# Tuning a minibinder against NrdI

The target, protein NrdI from Bacillales: MVKLLTVYDSLTGNVQRFVDKLDMKSIKITPDLIVHEPFVLITYTTGFGEVPKSVDRFLSLNNKNIKGVIGSGNMNWGKFFCGAAETISKQYEVPLLHKFELSGNKKDVEKIKQEALNIV

The starting design, a 75-residue minibinder: SVFDEILSLLTKLKTDKQFDKIVSLLKKNREELRKQPEVIRKMLSALRAAKDVNQSNKKVHIAYLEQQLIIIAQN

The predicted pose of the binder on its target:
């Protein structure tokens, strides 16, 4: 079993449904969450390619242990697809491990589990 | 009003410059717009009815406005 912690937040349930399929150790962001171990982040995008407020707050408190970021998005956003994950990857200098549409599929789960093995 | 301006611009959305202007106005007025979901619904209605516009840019603005309604409903 992959033991890397997955931290996430979800607006419309897509990230939540993906995390439920992922079957990895996971924690949903709460306002005061502090994480004391290495983790990967799964995030949606708000606005025009923007990092969700809850995610931005979490990272301001927890940026030392982030090891990678994954984006959930909708192709209808065009150039803004998964823009939060791209921004986080650049800002915190961590790999953008994967981008998936909506709640993802089996190949997305397999990809992320493989990427998690490369981190630990 | 700025929202009447945005509404008018949404029906003329053909170029990237027009798209960027609408993005700028929506970002600048995000907090006030979130107080008025009926305005958002009017913008969606007008945008969905607009036929002679750039379809990719139309989809982005629909996605943005729909997301604002979701955020409002959860708060």
């Amino acid at each position: 079993m992959v033991k890397l912690l997955t931290v996430y937040d979800s607006l419309t349930g897509n990230v939540q449904r993906f995390v439920d399929k992922l079957d990895m150790k996971s924690i949903k962001i709460t306002p005061d969450l502090i994480v004391h171990e290495p983790f990967v982040l799964i995030t949606y995008t708000t606005g025009f390619g923007e990092v969700p407020k809850s995610v931005d707050r979490f990272l301001s408190l927890n940026n030392k242990n982030i090891k990678g970021v994954i984006g959930s998005g909708n192709m209808n956003w065009g150039k803004f697809f998964c823009g939060a994950a791209e921004t986080i990857s650049k800002q915190y200098e961590v790999p953008l491990l994967h981008k998936f549409e909506l709640s993802g599929n089996k190949k997305d789960v397999e990809k992320i589990k493989q990427e998690a093995l490369n981190i630990v | 009003s700025v929202f009447d301006e945005i509404l008018s611009l949404l029906t003329k959305l053909k170029t990237d410059k027009q798209f960027d202007k609408i993005v700028s106005l929506l970002k600048k007025n995000r907090e006030e717009l979130r107080k008025q979901p009926e305005v958002i619904r009017k913008m969606l209605s007008a945008l969905r009815a607009a036929k002679d516009v750039n379809q990719s840019n139309k989809k982005v603005h629909i996605a943005y406005l729909e997301q604002q309604l979701i955020i409002i409903a959860q708060n």

The site on NrdI is mostly loops: Leu11 and Thr12, the stretch from Thr45 to Phe48, Glu50, Asn74, Lys79 and Phe80. Asn76 and Trp77 are helical. The binder meets this surface with helices 2 and 4, and its Asp20 and Arg30 form salt bridges with target Lys79 and Glu50.

All structures and outcomes here are computed predictions about the interface, not measurements. Each mutant is built on and compared with the baseline, the best design so far.

## Helix 4 and the target's aromatic rings

What does A63E do in binder helix 4?

Prediction: It ranks far worse. Ala63 rests against target Trp77. Glutamate keeps that contact and adds hydrogen bonds to target Asn74 and Trp77, but binder Val60 loses target Phe48 and Phe80, and binder Gln67 loses Trp77. The new bonds apparently cannot pay for disturbed packing and a charge beside an aromatic ring.

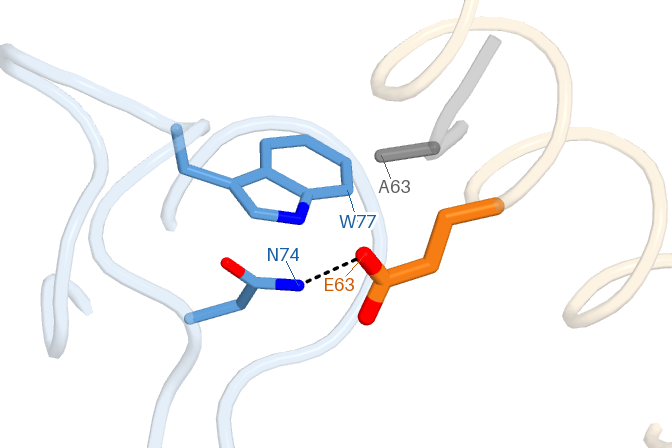
A63E, with the old side chain in gray, the new one in orange, and target Asn74 and Trp77 in blue. Dashes in these pictures mark polar contacts in a single prediction; a bond that most other predictions lack is treated as absent in the text.

How does V60L fare, one helical turn away?

Prediction: The calculation strongly disfavors it. Val60 touches three target rings, Phe48, Trp77 and Phe80, whereas the leucine mutant has no reliable binding pose. Leucine is also hydrophobic, but longer and differently branched, so shape may matter here.

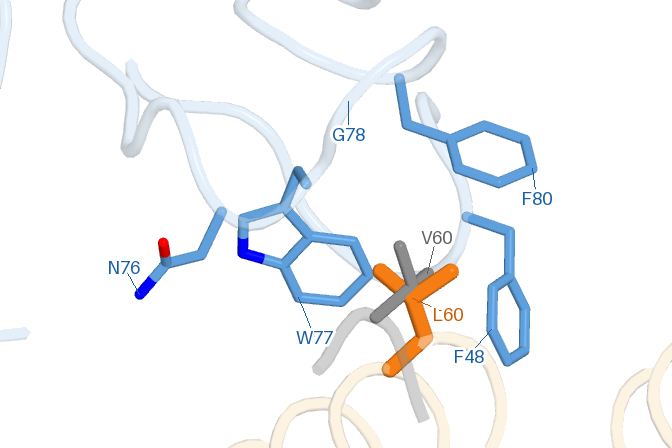
V60L among target Phe48, Trp77 and Phe80.

What follows from Y64D, also in helix 4?

Prediction: The effect is strongly negative. Tyr64 lies against target Gly47, Phe48 and Trp77; with aspartate, the binder cannot be placed with confidence. A short, charged side chain probably cannot replace the broad ring against this largely nonpolar surface.

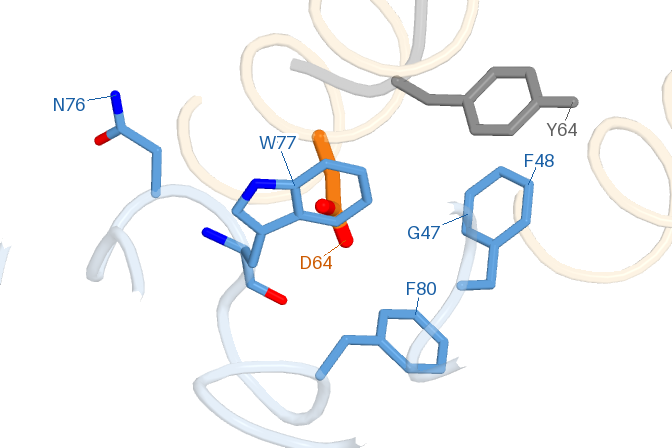
Y64D overlaid on the baseline pose, with target Gly47, Phe48 and Trp77.

How does the pair V60F+Q74Y compare?

Prediction: This mutant ranks far below the baseline. It replaces both the valine among the target's rings and binder Gln74, which hydrogen-bonds to the backbone of target Leu11. No dependable pose emerges, and the pair alone cannot show which substitution is responsible.

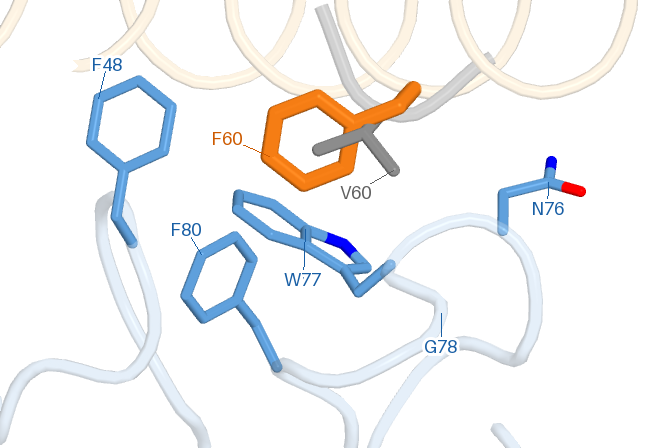
V60F from the double mutant, with target Phe48, Trp77 and Phe80.

What about V60F alone?

Prediction: It is heavily damaging, again leaving the pose uncertain. Phenylalanine may be too bulky for valine's place among the three rings. It suffices to explain the double mutant, so the effect of Q74Y remains unknown.

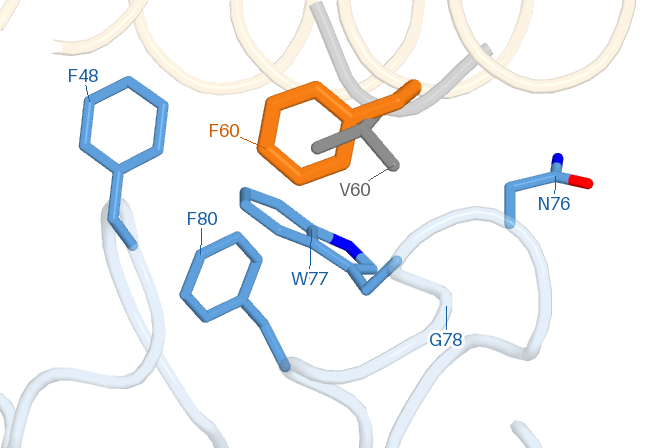
V60F beside target Phe48, Trp77 and Phe80.

How does V60A change things?

Prediction: The complex is predicted to be greatly destabilized, with no convincing pose. Alanine presumably leaves a gap where valine's methyl groups meet the rings. Since both smaller and larger side chains lose, this spot seems to demand a close fit.

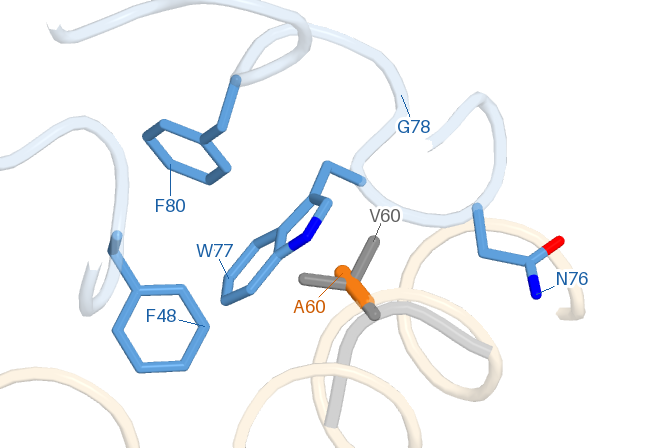
V60A with target Phe48, Trp77 and Phe80.

## Helices 1, 2 and 4

What is the effect of D4E+V23I?

Prediction: The calculation favors the pair, which becomes the baseline. In helix 2, Val23 touches only target Phe48, while isoleucine, one carbon larger, also reaches Phe80. Position 4, in helix 1, makes no steady target contact as either residue. The added packing is a plausible cause, though this mutant does not separate the substitutions.

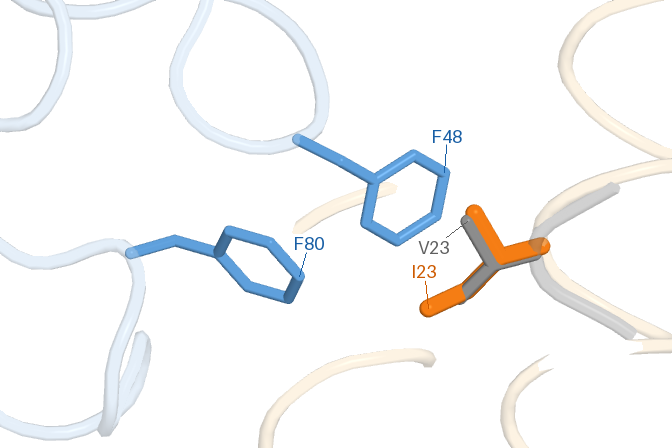
V23I with target Phe48 and Phe80.

Where does Y64H rank?

Prediction: Far below the new baseline. Tyrosine's contacts with target Gly47, Phe48 and Trp77 give way to an uncertain pose. Histidine is aromatic, but smaller and more polar. Together with the aspartate result, this suggests that the position needs a large, mostly nonpolar face.

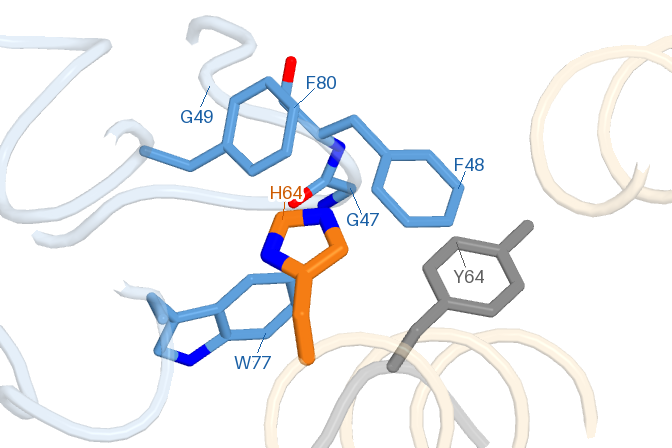
Y64H overlaid on the baseline pose, with target Gly47, Phe48 and Trp77.

What happens with Q67K+I71F, further along helix 4?

Prediction: The combination is severely damaging, and no trustworthy pose is found. In the baseline, Gln67 hydrogen-bonds to the backbone of target Thr45 and Gly47 and touches Leu11, Thr46 and Trp77, while Ile71 contacts Leu11. Lysine cannot both donate and accept hydrogen bonds as an amide does, and phenylalanine adds bulk. Either could be responsible.

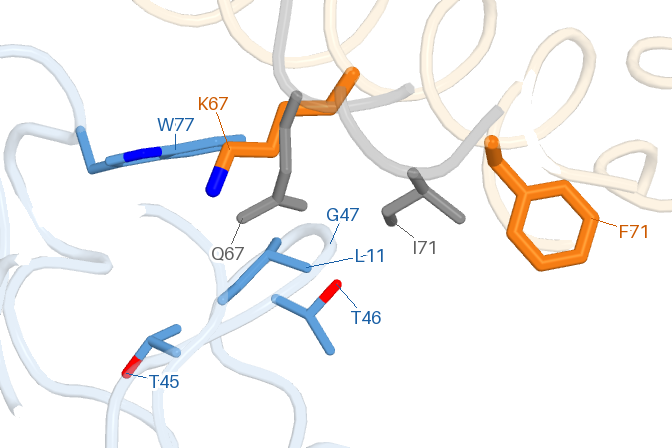
Q67K+I71F near target Leu11, Thr45, Thr46, Gly47 and Trp77.

## Around target Trp77 and in a binder loop

What does A63L bring?

Prediction: It is predicted to stabilize the complex and is carried forward. Where alanine reaches only target Trp77, leucine also meets Asn74 and Asn76. Binder Lys59 gains a contact with Asn76, although Gln67 loses Trp77. Leucine seems to fill available space without the charge that glutamate brings.

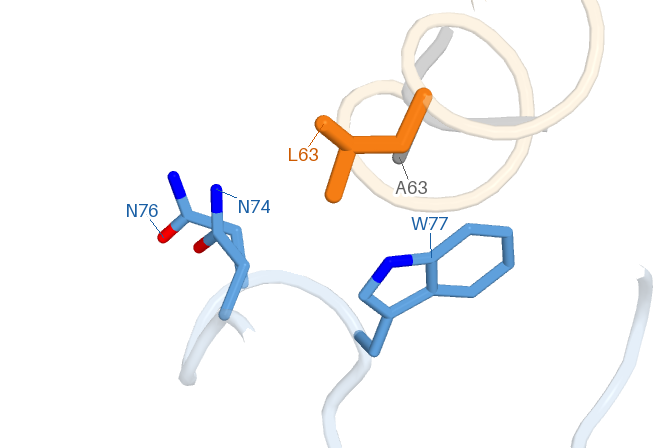
A63L with target Asn74, Asn76 and Trp77.

How does Q36N, in a binder loop, affect the design?

Prediction: The mutant ranks much worse and has no reliable pose. Gln36 makes no steady contact with the target, and asparagine merely shortens it by one carbon. The contacts do not explain this result.

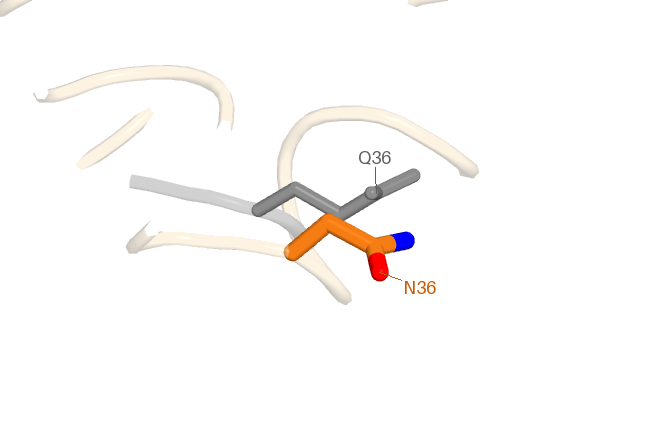
Q36N overlaid on the baseline pose, with no target residue close enough to draw.

## Facing the target's loops

What comes of K27A+Q67D?

Prediction: The calculation heavily disfavors the pair, and the binder's placement becomes uncertain. Alanine removes most of the Lys27 chain that lies against target Phe48. Aspartate is shorter than Gln67 and cannot donate hydrogen bonds, so it may suit the backbone of target Thr45 and Gly47 poorly. Neither substitution is tested alone.

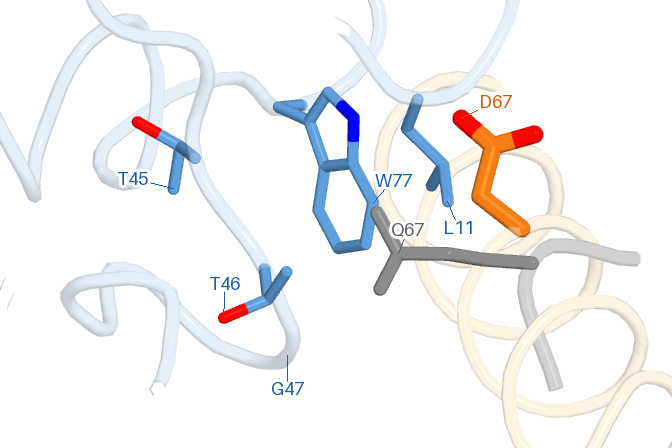
Q67D overlaid on the baseline pose, with target Leu11, Thr45, Thr46, Gly47 and Trp77.

What if I23V restores the starting residue?

Prediction: The effect is sharply negative. Ile23 spans target Phe48 and Phe80, and with valine the pose is no longer dependable. Glu4 is still present, which supports isoleucine as the useful half of the earlier pair. The starting design does hold a pose with valine, however, so one lost contact may not explain the size of the drop.

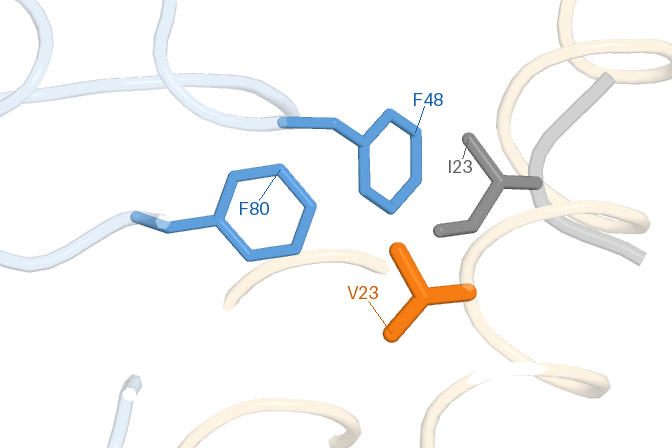
I23V beside target Phe48 and Phe80.

How does L63V compare?

Prediction: It ranks worse, though less drastically. Valine keeps leucine's contacts with target Asn76 and Trp77 but falls short of Asn74. Reach probably matters, and valine is also less suited to a helix.

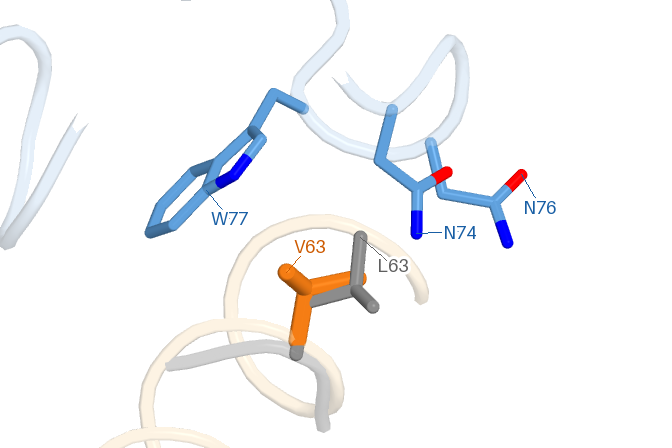
L63V with target Asn74, Asn76 and Trp77.

## Around target Phe48

What results from I23A+V60E?

Prediction: The pair is predicted to destabilize the complex greatly, leaving no credible pose. Both original residues touch target Phe48 and Phe80, and Val60 also meets Trp77. Alanine removes nonpolar surface while glutamate puts a charge among the rings, but their separate costs are unknown.

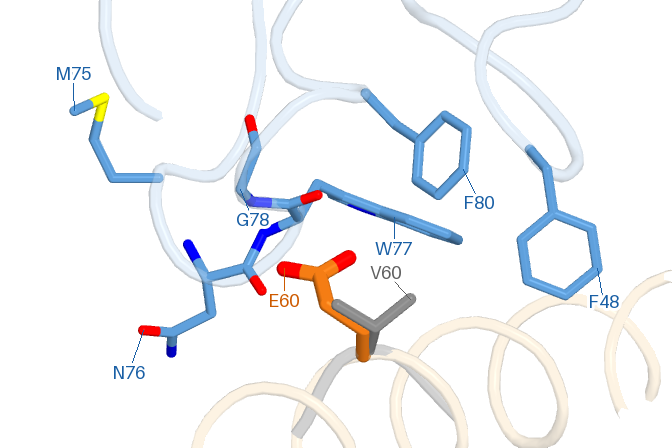
V60E overlaid on the baseline pose, with target Phe48, Trp77 and Phe80.

What does H61F do in helix 4?

Prediction: It is advantageous and joins the baseline. Histidine and phenylalanine both lie against target Phe48, so no partner is gained. The likely benefit is a less polar ring that better matches the target's own.

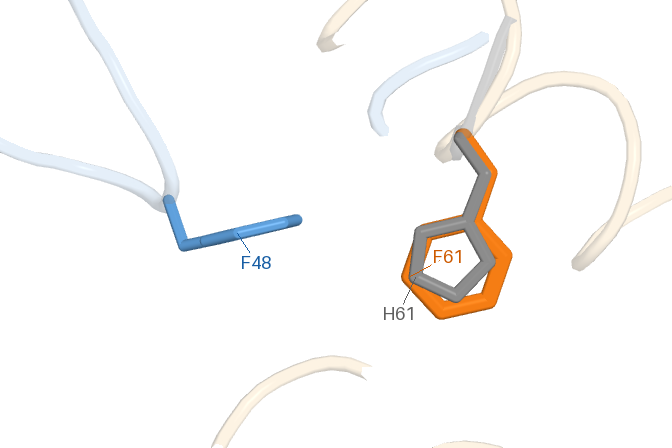
H61F beside target Phe48.

## What the NrdI surface asks for

The best design carries D4E+V23I+H61F+A63L. It ranks far better than the start, and its interface is predicted with confidence.

Its sequence: SVFEEILSLLTKLKTDKQFDKIISLLKKNREELRKQPEVIRKMLSALRAAKDVNQSNKKVFILYLEQQLIIIAQN

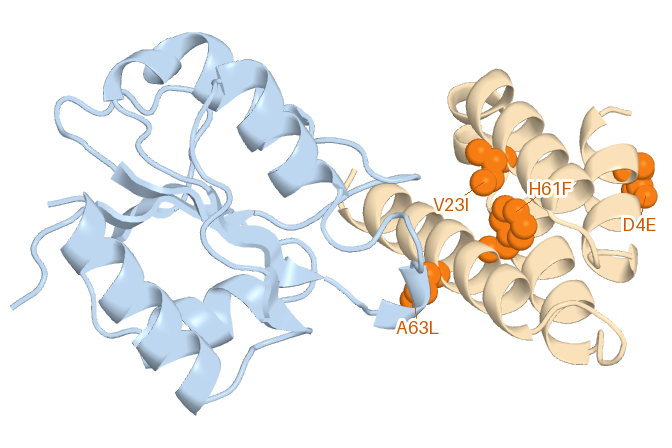
The final complex, with the target in pale blue, the binder in pale orange, and side chains that differ from the start as orange spheres.

The predictions favor closely fitted hydrophobic side chains around target Phe48, Trp77 and Phe80. On the binder, that means valine at 60, tyrosine at 64, isoleucine at 23 to span the two phenylalanines, and phenylalanine at 61 against Phe48. At 63 they favor leucine, which extends from target Trp77 to Asn74 and Asn76.

The favored design also keeps its polar contacts: binder Gln67 and Gln74 bond to the target's backbone, and Asp20 and Arg30 pair with target Lys79 and Glu50. None is tested in isolation, although both mutants that replace Gln67 rank far worse.

The calculations argue against resizing binder Val60, replacing Tyr64 with smaller polar residues, shortening Ile23 or Leu63, and placing acidic side chains against the target's rings, even where they add hydrogen bonds.